# Minibinder variants against a secreted protein from Gammaproteobacteria

Target, a secreted protein from Gammaproteobacteria (possibly one domain of it): MNAWLQLHGFSYVAICQAPDTFAPLFGTAVKRPDFLLLLESIGLIAIDVKNRNRYKKTCYSLPYEDELRRAVAFERLFRIPVWYAYFNREDAGQSFHWISALKALEVGEIKTPHDGSAEFLSIGLEHFEHLHSGSDIARLYAHRLPGVGNLSALIAAKTPVNP

Starting binder: SSKWVARLYAELLKDKDGNLLIKTEFVFTNKKGDKIRLVRIYNVKSKEDVFRVFDKDGKVVKEARRDSEIDLSDILPN

Computed backbone of the complex, before any changes:
Amino acid sequence: MNAWLQLHGFSYVAICQAPDTFAPLFGTAVKRPDFLLLLESIGLIAIDVKNRNRYKKTCYSLPYEDELRRAVAFERLFRIPVWYAYFNREDAGQSFHWISALKALEVGEIKTPHDGSAEFLSIGLEHFEHLHSGSDIARLYAHRLPGVGNLSALIAAKTPVNP
Amino acid sequence: SSKWVARLYAELLKDKDGNLLIKTEFVFTNKKGDKIRLVRIYNVKSKEDVFRVFDKDGKVVKEARRDSEIDLSDILPN
């Protein structure tokens, strides 16, 4: 991601991940993204980079409670859109598969592993924006919003009955 | 690589009238130790936002009602 952002001339900053830099009040409920991307005349977006194998060849996985829920909490608190950027292993990171946290929440399917590990979302590649260059970045802005007009309803529809 | 790193802070405040405010802050630092701050105050009741950018000398160099009006690329050069 860092090399890709530099190659395409983006204005960006790394977010410090040291434990003492994040406000203690939020440390367990909110996840820090990896980068802030500074989009001229559009505003700020946050980027969280993933480098994972495909799930069942046509999907990517995303931990639900430990990742997505906490990224949505970040977006609600800081009012900055969070995007997941999945490193494309097929082209050694020349491109990335991008999905907004809200879109991932909308379209992702909850999976409950048989081994008792935490639930995750399975997200089909058809829902990702496949970006190669800086000129493609405008597509992230156009495709950020979920199909549901109410975020609270979207979260409720996705949340299992789990106190 | 970026010359700047962001540190994130958030707190809940009340104004003089008891209105709940959400303050969020991005503190950008470089290797020289310069600090540039992006501060957002969100009023939960009125739903008003105010963004302020403070330069390395603590001077307000930008004020906006929307994040789309802020261009930090002039202040945080790569």

All structures and binding outcomes here were computed, and none was measured in an experiment.

## The central strands and the target's hydrophobic face

The first trial changed binder Phe26 to Trp and Arg40 to Asp. Phe26 lay against target Leu36, Phe78 and Ile80, while Arg40 hydrogen-bonded to the backbone of target Phe78 and Arg79. The modelled interface deteriorated sharply, and the binder could no longer be placed reliably. An oversized ring, lost hydrogen bonds or both may have outweighed any benefit of putting an acid near target Arg79.

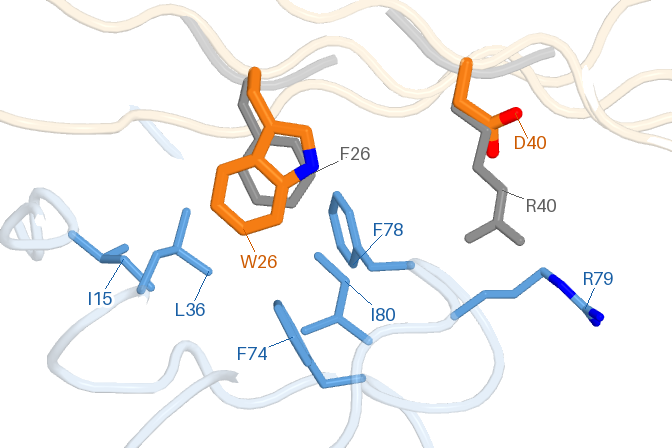
Binder Phe26 to Trp and Arg40 to Asp, overlaid on the earlier pose near target Leu36, Phe78 and Arg79, with old side chains gray, new ones orange and target residues blue. Only one of the repeated predictions is pictured each time, with dashes for its possible hydrogen bonds; some don't hold up in repeat predictions, and the text doesn't count them.

Next, binder Thr24, which rested on target Phe78, was mutated to Ala. This improved the modelled interface greatly, and the variant became the current lead. Ala24 touched both Leu77 and Phe78 of the target, and binder Leu12 gained target Leu25 and Phe26, although binder Arg40 lost its original hydrogen bonds. The smaller, nonpolar side chain probably let the sheet settle closer to the target helix.

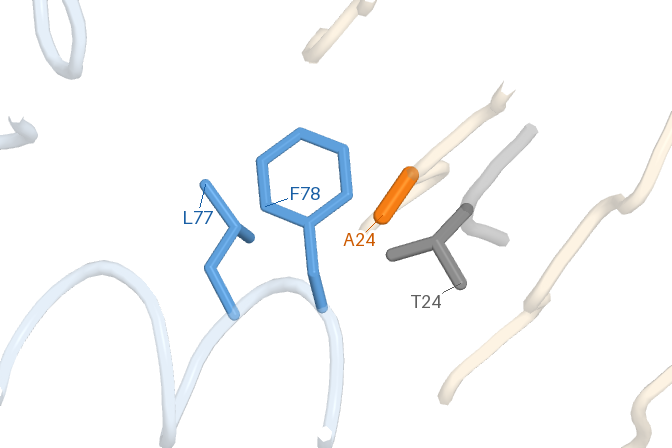
Binder Thr24 to Ala, beside target Leu77 and Phe78.

Binder Leu8 to Lys replaced a side chain nestled among target Ile15, Phe22, Phe74 and Phe78. The modelled interface deteriorated severely, leaving no dependable binding geometry. The likely cause was the cost of burying a charge among hydrocarbon side chains that cannot replace its surrounding water.

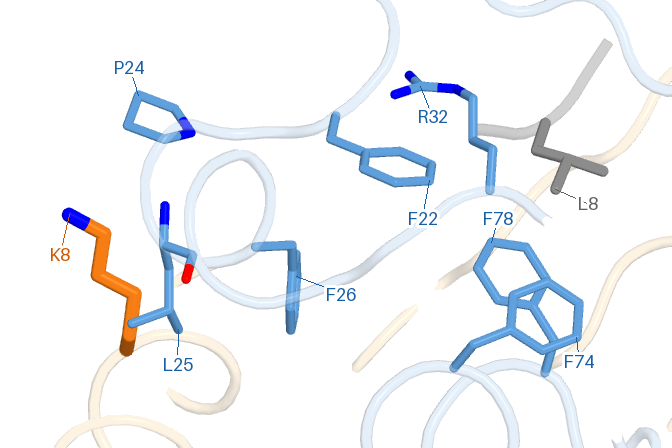
Binder Leu8 to Lys, overlaid on the earlier pose among target Phe22, Phe74 and Phe78.

The fourth trial paired binder Ala24 to Ser with Phe51 to Tyr. Ala24 had met target Leu77 and Phe78, and Phe51 had leaned on target Arg79. A large deterioration followed. Ser24 kept the Phe78 contact and hydrogen-bonded to the Leu77 backbone, but Tyr51 found no stable partner, and binder Asp67 lost its salt bridge to Arg79. Either added hydroxyl could have disturbed the packing.

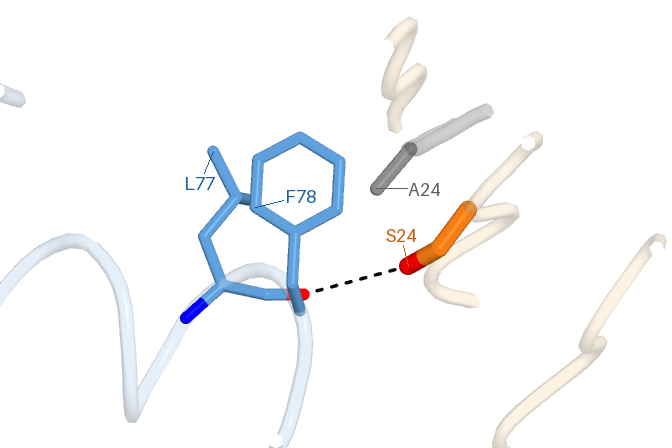
Binder Ala24 to Ser, beside target Leu77 and Phe78.

Binder Ala24 to Leu, made alone, put a larger nonpolar group against the same two target residues. The modelled interface deteriorated badly. Leu24 still touched both, but binder Arg40 lost a hydrogen bond to the backbone of target Arg76, and binder Phe51 came off target Arg79. The extra bulk may have propped the sheet away from the helix.

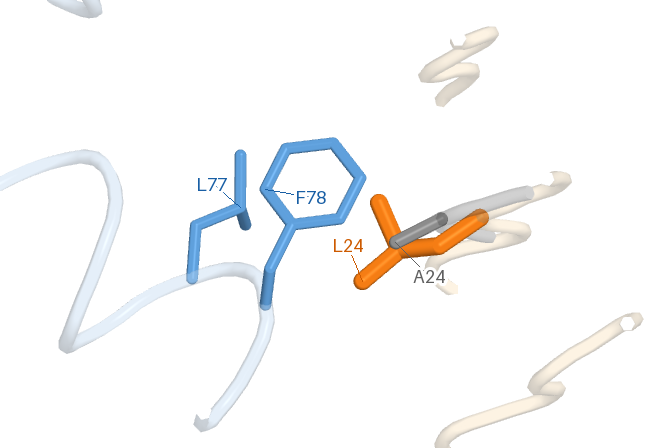
Binder Ala24 to Leu, facing target Leu77 and Phe78.

## The first strand and its neighbours

Binder Tyr9 to Val came together with Ala10 to Tyr. Tyr9 had contacted target Thr21, while Ala10 formed backbone hydrogen bonds with target Thr21 and Ala23 and touched target Phe22 and Phe26. The modelled interface deteriorated greatly, and the binder's position became uncertain. A ring at position 10 plausibly left no room for the backbones to pair, though the change at position 9 may have contributed.

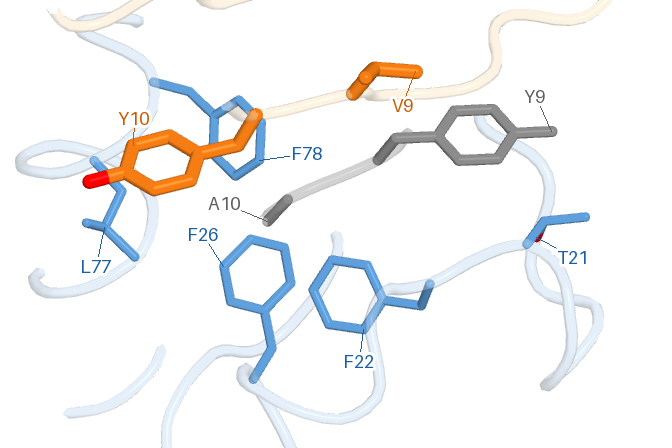
Binder Ala10 to Tyr and Tyr9 to Val, near target Thr21, Phe22 and Phe26.

The seventh trial changed binder Ala6 to Leu and Phe26 to Gln. Ala6 had paired with the backbone of target Ala14 and Cys16 and touched Ile15, and binder Phe26 had covered target Leu36, Phe78 and Ile80. Here too the deterioration was large, with no trustworthy placement of the binder. Leucine may have crowded the paired strands, or glutamine may have been too polar for the hydrophobic patch.

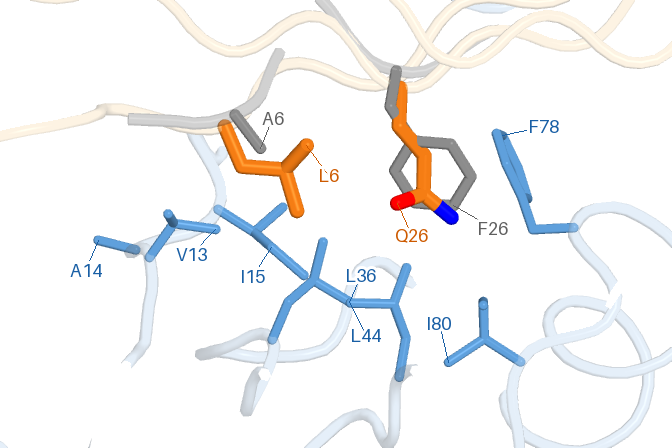
Binder Ala6 to Leu and Phe26 to Gln, overlaid on the earlier pose near target Ile15, Leu36 and Phe78.

## The rim around target Arg79

Two binder loop mutations followed, Asp67 to Val and Ser73 to Thr. Asp67 had formed a salt bridge with target Arg79, and Ser73 had touched target Glu40. The modelled interface improved, and both mutations joined the current lead. Val67 lay against target Arg79 and Ile80, while Thr73 kept Glu40 and added target Leu38, which binder Leu72 also reached. Extra nonpolar contact seemingly made up for the salt bridge, but neither mutation was tested alone.

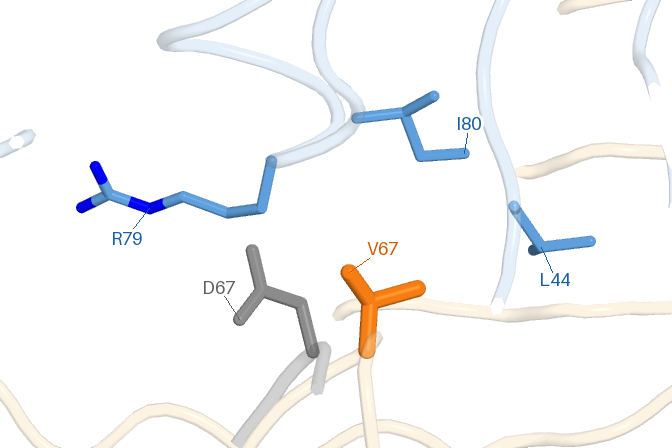
Binder Asp67 to Val, with target Leu44, Arg79 and Ile80.

Binder Phe51 to Ile removed the ring lying against target Arg79. The modelled interface deteriorated. Ile51 made no lasting contact with the target, suggesting that a shorter, branched side chain could not replace the reach and flat face of phenylalanine.

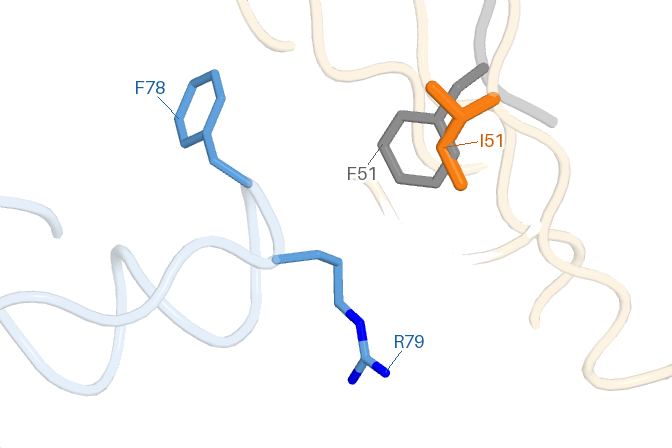
Binder Phe51 to Ile, near target Phe78 and Arg79.

The tenth trial combined binder Ala10 to Ile with Phe51 to Gln. In the current lead, Ala10 touched target Phe22, Phe26 and Leu77 and paired with the Ala23 backbone, while Phe51 met target Arg79. The result was a steep deterioration of the modelled interface. Ile10 reached target Val30 and Phe78 but lost the backbone pairing, and Gln51 only grazed Arg79. Binder Ala24 also left target Leu77, consistent with a displaced sheet, although either mutation could have been responsible.

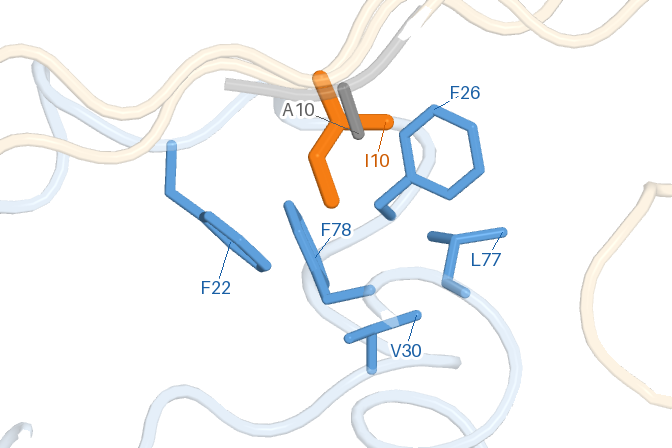
Binder Ala10 to Ile, among target Phe22, Phe26, Val30 and Phe78.

## The cluster around target Phe22 and Phe78

Binder Leu8 to Val shortened the side chain surrounded by target Ile15, Phe22, Phe74 and Phe78. The modelled interface held about level, and the current lead kept leucine. Of those four partners, Val8 retained Phe22 and Phe78. Set beside the lysine result, this suggested that staying nonpolar mattered more here than filling the whole pocket.

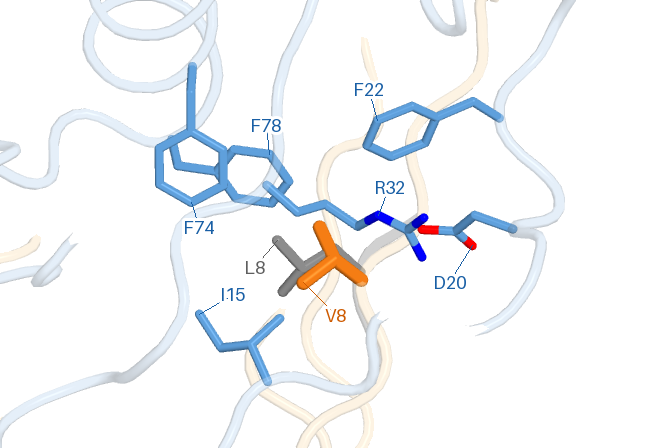
Binder Leu8 to Val, with target Ile15, Phe22, Phe74 and Phe78.

Next came binder Ala10 to Met and Arg40 to Ile. Ala10 had sat by target Phe22, Phe26 and Leu77, and Arg40 had hydrogen-bonded to the backbone of target Arg76 and Leu77. With this pair, the modelled interface deteriorated. Met10 gained target Phe78 but lost Phe22 and the pairing with Ala23, while Ile40 merely brushed Phe78. Crowding at position 10 was one plausible cause, and another was that isoleucine cannot donate side-chain hydrogen bonds to the carbonyls at a helix end.

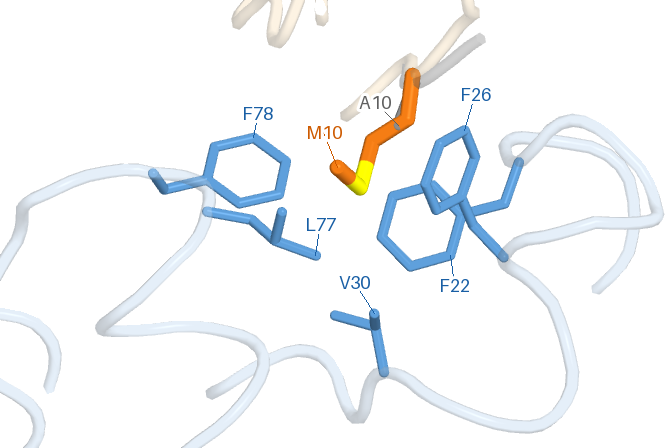
Binder Ala10 to Met, near target Phe22, Phe26, Leu77 and Phe78.

The thirteenth trial mutated binder Tyr9 to Arg and Ala24 to Trp. Tyr9 had rested on target Thr21, and Ala24 on target Leu77 and Phe78. The modelled interface deteriorated markedly. Trp24 kept both partners and hydrogen-bonded to the Leu77 backbone, but Arg9 had no consistent contact, and binder Ala10 lost target Phe22 and Leu77. As with leucine, bulk at position 24 probably disturbed the surrounding fit, though the arginine could share the blame.

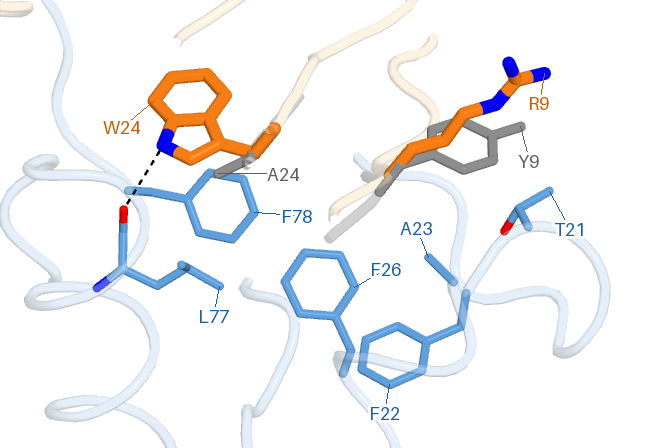
Binder Ala24 to Trp and Tyr9 to Arg, with target Thr21, Leu77 and Phe78.

Binder Val5 to Thr was then combined with Phe26 to Ile. Val5 had touched target Cys16, and binder Phe26 had lain on target Leu36, Phe78 and Ile80. The modelled interface improved, making this variant the current lead. Thr5 only skimmed target Ala14, and Ile26 kept Leu36 and Phe78. Elsewhere, binder Ala10 regained backbone pairing with target Thr21, and binder Leu8 reached target Arg32. The mutated residues' own contacts did not explain the gain, but a smaller hydrophobic group at position 26 may have let the sheet seat better.

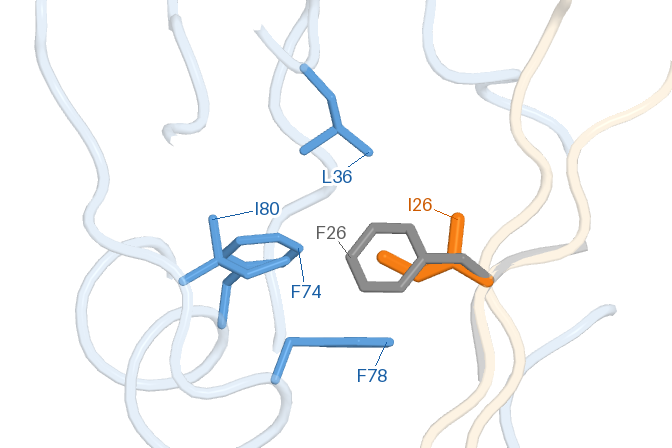
Binder Phe26 to Ile, among target Leu36, Phe74, Phe78 and Ile80.

## The binder loop beside target Glu40 to Gly43

The following trial changed binder Tyr9 to Leu and Asp71 to Ser. Tyr9 had met target Thr21, while Asp71 touched target Glu40 and hydrogen-bonded to the backbone of target Ser41. The modelled interface deteriorated. Leu9 still reached Thr21, but Ser71 had no steady partner, and neighbouring loop contacts shifted, with binder Thr73 leaving target Leu38. Aspartate may have been holding the loop in place, although its role was not isolated.

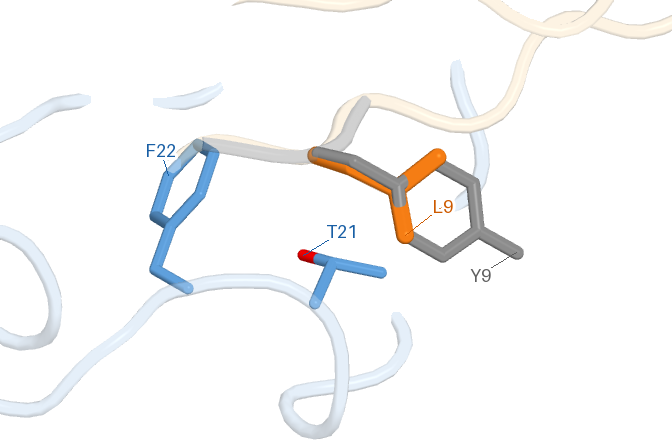
Binder Tyr9 to Leu, beside target Thr21 and Phe22.

Binder Glu25 to Ile and Ser68 to Ala altered two marginal contacts, the first with target Phe78 and the second with target Ile42 and Gly43. Together they made the modelled interface deteriorate. Both new residues stayed peripheral, yet binder Leu8 and Ala10 lost their hydrogen bonds to target Thr21, and Ala10 came off target Phe22. The contacts at the mutated sites offered no clear explanation.

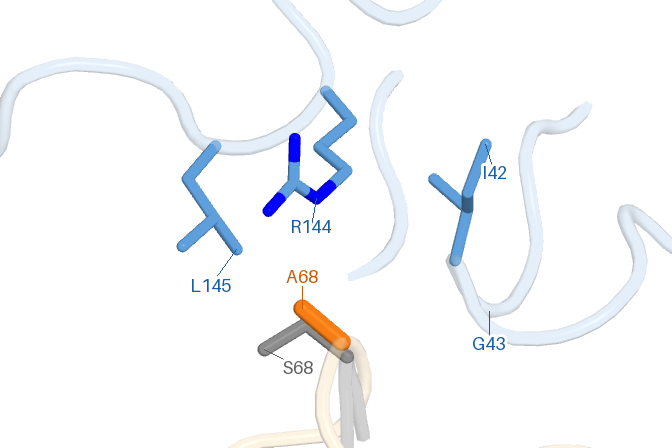
Binder Ser68 to Ala, near target Ile42, Gly43 and Arg144.

## The interface as a whole

The best design overall came from the fourteenth trial and carried Val5 to Thr, Thr24 to Ala, Phe26 to Ile, Asp67 to Val and Ser73 to Thr. Its modelled interface was greatly improved over the start and was predicted with confidence.

Final binder: SSKWTARLYAELLKDKDGNLLIKAEIVFTNKKGDKIRLVRIYNVKSKEDVFRVFDKDGKVVKEARRVSEIDLTDILPN

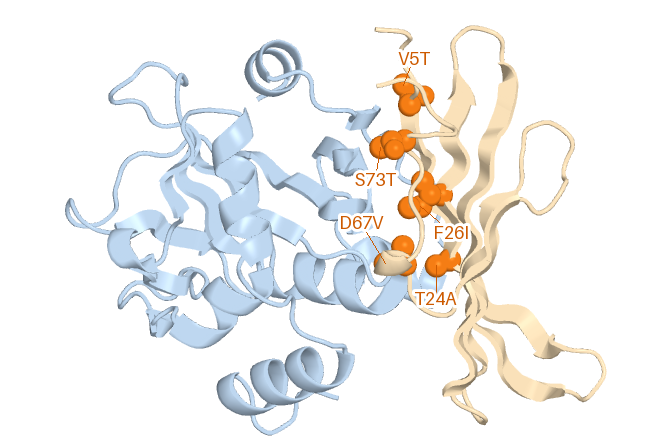
The final complex, with the target pale blue, the binder pale orange and side chains that differ from the start as orange spheres.

The predictions favored a binder sheet lying close against the target's hydrophobic face, its first strand paired with the target backbone through Ala6 and Ala10. Alanine at binder position 24, opposite target Leu77 and Phe78, was the clearest preference. Small residues also appeared best at positions 6 and 10, although larger ones were tried only alongside other mutations. Position 8 called for a nonpolar side chain such as Leu or Val, and position 26 suited Ile or Phe.

At the rim, the favored binder had Arg40 bonding to the end of the target helix, Phe51 and Val67 against target Arg79, and Asp71 and Thr73 along target Leu38 to Ser41. The predictions argued against a charge at binder position 8, bulk at 24 and replacing Phe51. Less directly, they disfavored Ser at 24, Trp or Gln at 26, and giving up backbone hydrogen bonds for extra side-chain contact.